A tyrosine on a target helix sat at the heart of the site, with all three loops of the starting nanobody resting against it. The target was a colicin D immunity protein domain-containing protein from Pasteurellaceae.

Target: MTELLKLAIDFHNKKISVNEFQELYLDKWNGGTKGATQDEQNKEISIYYATECYNPNGIYLHNGEIDEVQLRKEIAEHLRELKLVD

Starting nanobody: QVQLQESGGGLVQAGGSLRLSCAASGSGISVYSPGWYRQAPGKQRELVAAILRRGKLEYANSVKGRFTISRDNAANTVYLQMNSLKPEDTAVYYCNVFVRYGGSPGHFYWGQGTQVTVSS

That tyrosine, target Y49, met binder S33 in CDR1, L52 in CDR2, and F98 and F108 in CDR3. Numbering runs sequentially along each chain, not by an antibody scheme. All structures and binding effects were model predictions, and experiments might show otherwise. Each mutant was built on, and compared with, the best design so far.

With G103N in place, the binder was predicted to outperform the starting design. The CDR3 glycine had only grazed target E65, I66 and Q70, whereas asparagine hydrogen-bonded to the E65 backbone. Its amide probably supplied an anchor that glycine could not. CDR1 also gained contacts, with S30 bonding to target N63 and V31 lying against target C53 and G64. The swap was kept.

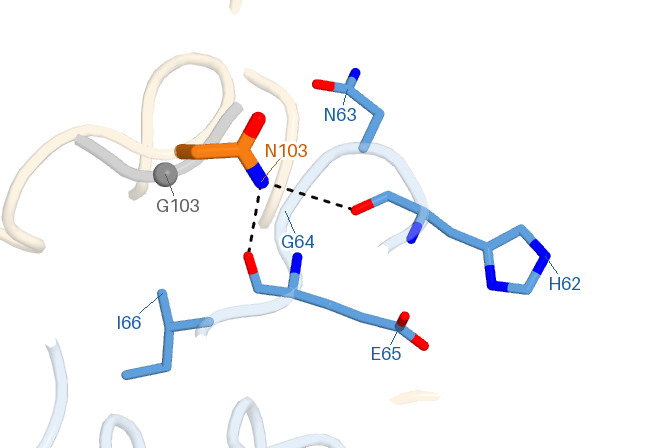
G103N, with the old side chain in gray, the new one in orange, and target H62 through I66 in blue. Dashes in these pictures mark polar contacts in a single prediction; the discussion ignores those that don't recur across predictions.

K56R, in CDR2, amounted to a downgrade in predicted binding. Neither lysine nor arginine held a lasting contact with the target, so nothing local explained the result. Elsewhere, binder S30 and V31 lost their new contacts.

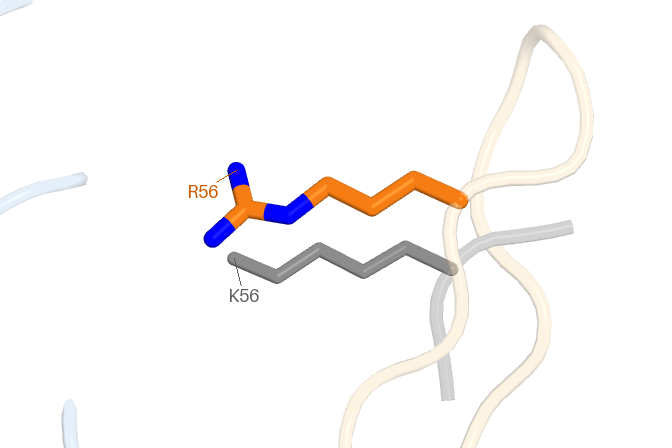
K56R, with no target residue near enough to draw.

The P105V mutant's modelled binding fell short of the best design so far. The CDR3 proline had leaned on target E74, and valine reached K73 as well. Losing proline's backbone constraint, or the binder's S30 and V31 contacts, may have outweighed that gain.

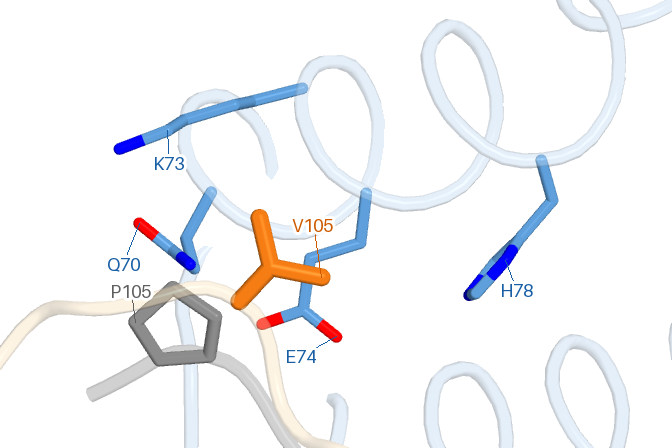
P105V beside target Q70, K73, E74 and H78.

With N103P in place, the binder underperformed the best design so far in the predictions. Proline, which cannot donate a hydrogen bond, gave up the link to the target E65 backbone and only brushed I66, Q70 and E74. Binder framework residues Y37 and W110 also lost hydrogen bonds. This supported reading the asparagine as an anchor.

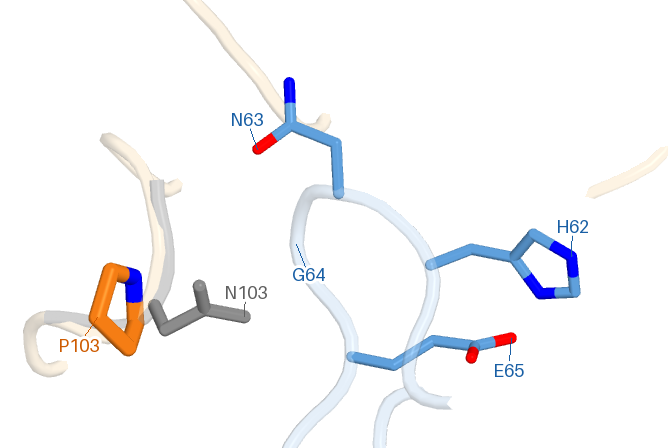
N103P near target H62 through E65.

F98L counted as a large downgrade to computed binding. The CDR3 phenylalanine had rested against target Y49, and with leucine the binder could not be placed reliably. That left no new contacts to inspect, but the tyrosine plausibly needed a broad aromatic partner here.

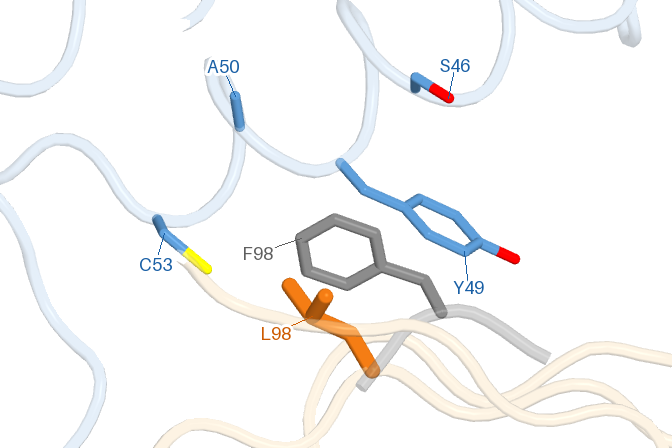
F98L with target S46, Y49, A50 and C53.

The S33G mutant's predicted binding trailed the best design so far. In CDR1, serine's packing against target Y49 gave way to a backbone hydrogen bond, and binder Y32 replaced V31 against target C53 and G64. In this setting, the new bond apparently did not repay the lost packing or added flexibility.

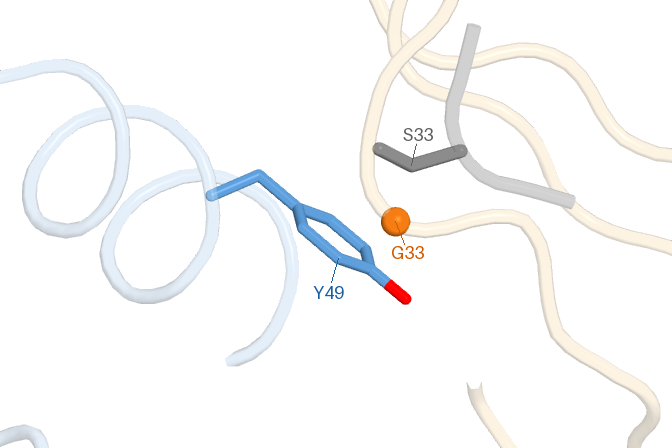
S33G next to target Y49.

With R53S in place, the binder was expected to bind less well than the best design so far. This CDR2 position kept its backbone bond to target E52, but traded arginine's packing on that glutamate for another hydrogen bond. A long, positive side chain seemed to suit the acidic patch better than a short hydroxyl.

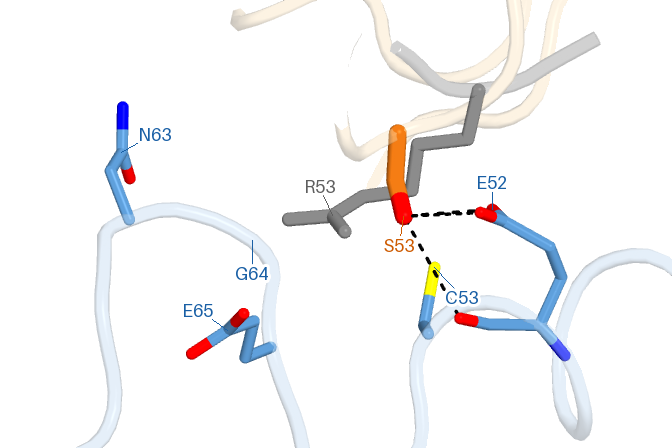
R53S among target E52, C53 and N63 through E65.

S33P+R100W came out as a steep downgrade in modelled binding. Binder S33 had touched target Y49, while R100 in CDR3 had stretched across target C53, G64 and I66 and formed a salt bridge with E74. The mutant yielded no trustworthy complex. A stiffened CDR1 or a bulky, uncharged tryptophan could each have been responsible.

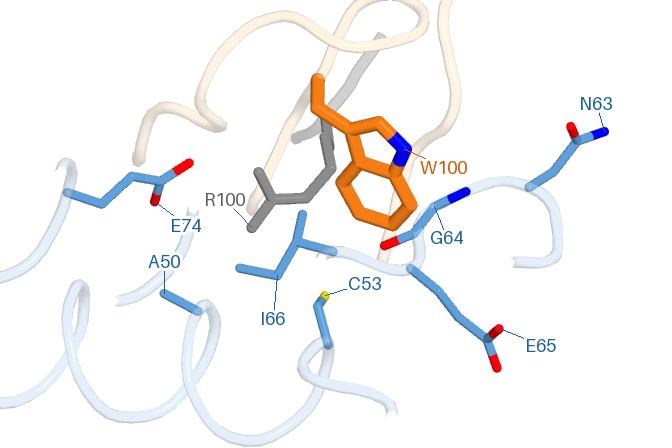
R100W amid target A50, C53, G64, I66 and E74.

The R100I mutant's computed binding fell far below the best design so far. Isoleucine still touched target G64 but lost C53, I66 and the salt bridge to E74. A shorter, branched hydrocarbon apparently could not replace arginine's reach and charge.

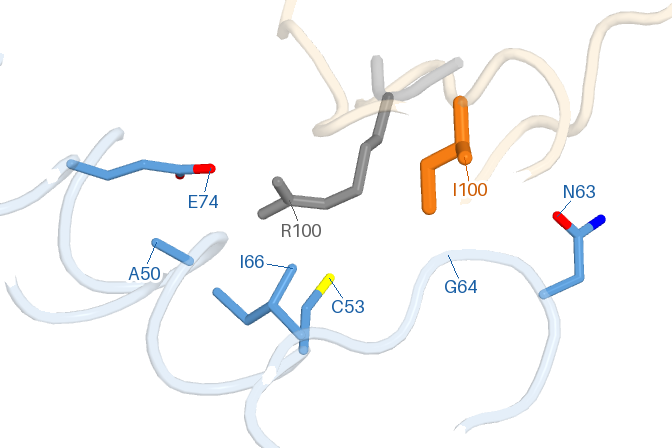
R100I facing target C53, G64, I66 and E74.

With R100V in place, the binder again underperformed by a wide predicted margin. Valine likewise retained only target G64. New hydrogen bonds from binder S33 and R53 did not compensate, which suggested that arginine's packing and ion pair were central to the interface.

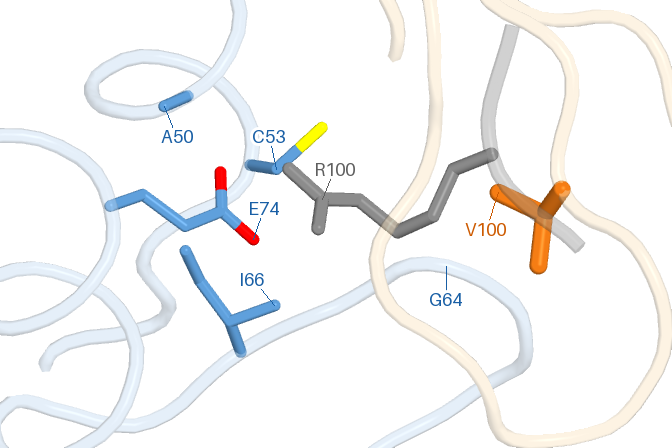
R100V with target A50, C53, G64, I66 and E74.

G102F+P105L, both in CDR3, registered as a downgrade to predicted binding. Glycine's backbone had bonded to that of target G64, whereas phenylalanine found no stable partner. Leucine only skimmed target E74, where proline had nestled. Both larger side chains made poorer contact, though their separate costs remained unknown.

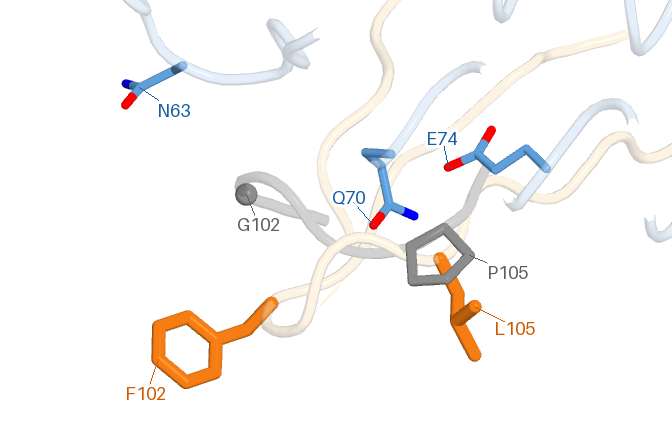
G102F+P105L near target N63, Q70 and E74.

The F108L mutant's modelled binding surpassed the best design so far. Leucine met the same target residues, I45 and Y49, but the binder shifted on the target. Framework Y37 now bonded to target Y49, binder Y32 met target G64, and binder L52 met target E52, while the S30 and V31 contacts disappeared. The smaller CDR3 side chain may have let the surfaces settle together. F108L was carried forward with G103N.

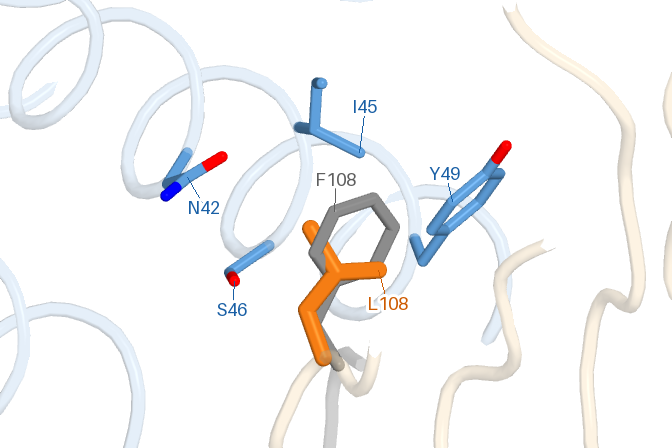
F108L against target N42, I45, S46 and Y49.

With S33G in place on this new background, the binder roughly matched the best design so far in predicted binding. Glycine again exchanged packing on target Y49 for a backbone hydrogen bond. The earlier penalty therefore seemed to depend on context, perhaps because binder V31 now had no contacts to lose. Serine stayed.

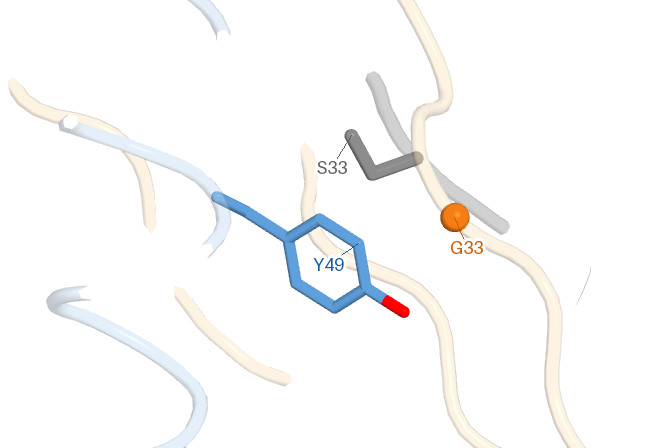
S33G alongside target Y49.

P105G read as a neutral swap for computed binding. Proline now lay against target K73, E74 and E77, while glycine scarcely reached Q70 and E74. Binder R100 gained packing on target G64 and I66, possibly offsetting the loss, and the proline ring appeared dispensable here. The swap was not kept.

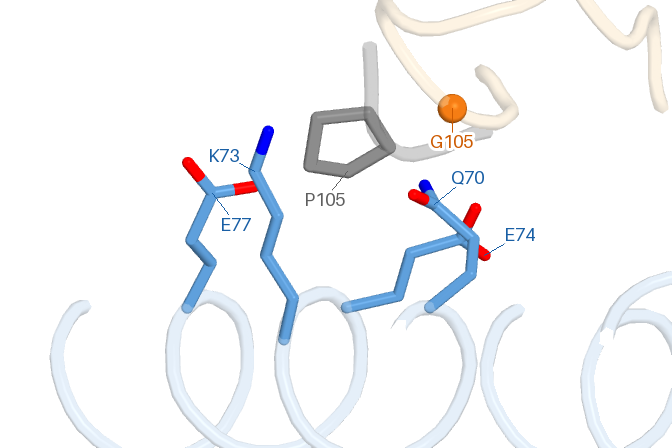
P105G near target Q70, K73, E74 and E77.

The R54Y+N96R mutant's predicted binding lagged behind the best design so far. In CDR2, arginine's contacts with target H62 and salt bridge to E65 shrank to a tyrosine hydrogen bond with E65. In CDR3, the new arginine engaged target Y49, which asparagine had hardly touched, while binder Y37 lost its bond there. Either swap could have carried the cost.

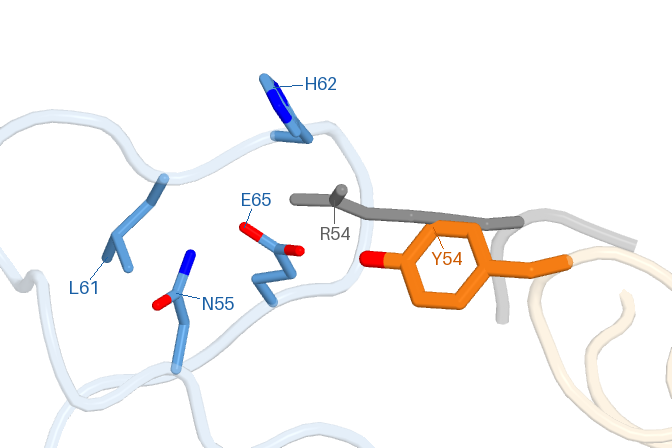
R54Y beside target N55, L61, H62 and E65.

With G106I in place, the binder was predicted to fall far behind the best design so far. The CDR3 glycine's backbone bond to target E74 vanished. Isoleucine pressed on target Y49 instead, and binder Y37 and L52 lost their hold on that tyrosine. A branched side chain probably forced the loop into a less suitable shape.

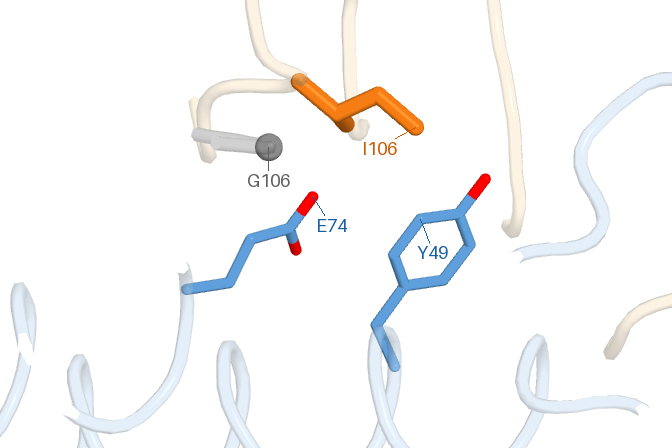
G106I with target Y49 and E74.

L52A+R54T proved an upgrade to modelled binding, although both CDR2 positions lost contacts. Leucine had covered target Y48, Y49 and E52, and arginine had held target H62 and E65, while their replacements made only glancing contact. Meanwhile, framework Q44 bonded to the target A36 backbone, and R45 gained contacts with target Q38 and Q41. Trimming CDR2 may have let the framework seat better, though neither swap was tested alone. Both were kept.

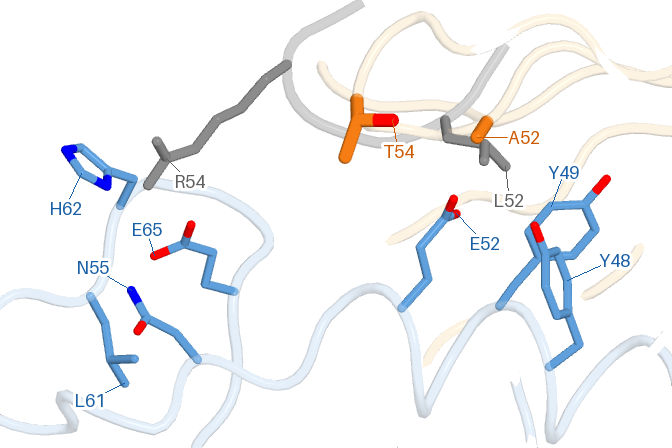
L52A+R54T near target Y48, Y49, E52, H62 and E65.

The best design overall was L52A+R54T+G103N+F108L, which had a confidently modelled interface and was predicted to bind far better than the start.

Final nanobody: QVQLQESGGGLVQAGGSLRLSCAASGSGISVYSPGWYRQAPGKQRELVAAIARTGKLEYANSVKGRFTISRDNAANTVYLQMNSLKPEDTAVYYCNVFVRYGNSPGHLYWGQGTQVTVSS

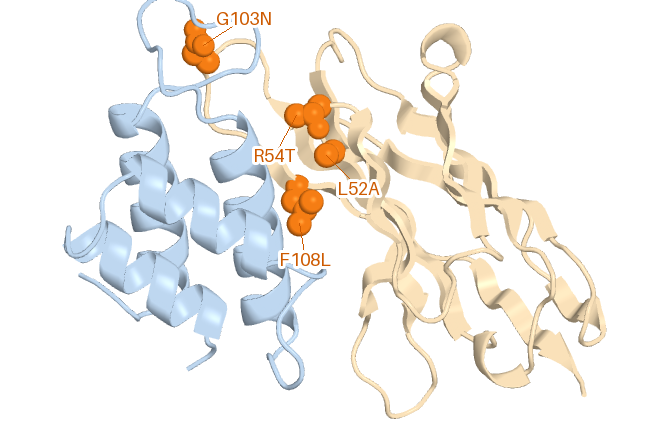
The final complex, with the target in pale blue, the binder in pale orange, and side chains that differ from the start as orange spheres.

The predictions favored a binder anchored through CDR3, with aromatic F98 against target Y49 and long, positive R100 spanning target C53, G64 and I66 to pair with E74. Binder G102 and N103 supplied hydrogen bonds to the target backbone at G64 and E65. Leucine was preferred to phenylalanine at binder position 108, beside target I45. In CDR2, the favored arrangement kept R53 against acidic target E52 and E65, flanked by small residues. Framework Q44, R45 and W110 extended the interface with hydrogen bonds to the target's T33 to A36 loop, Q41 and N42.

The predictions argued most strongly against leucine at binder position 98, hydrophobic replacements for R100, and bulk at G106. Contacts gained elsewhere did not rescue a lost anchor, while smaller side chains around the anchors sometimes appeared to improve the overall fit.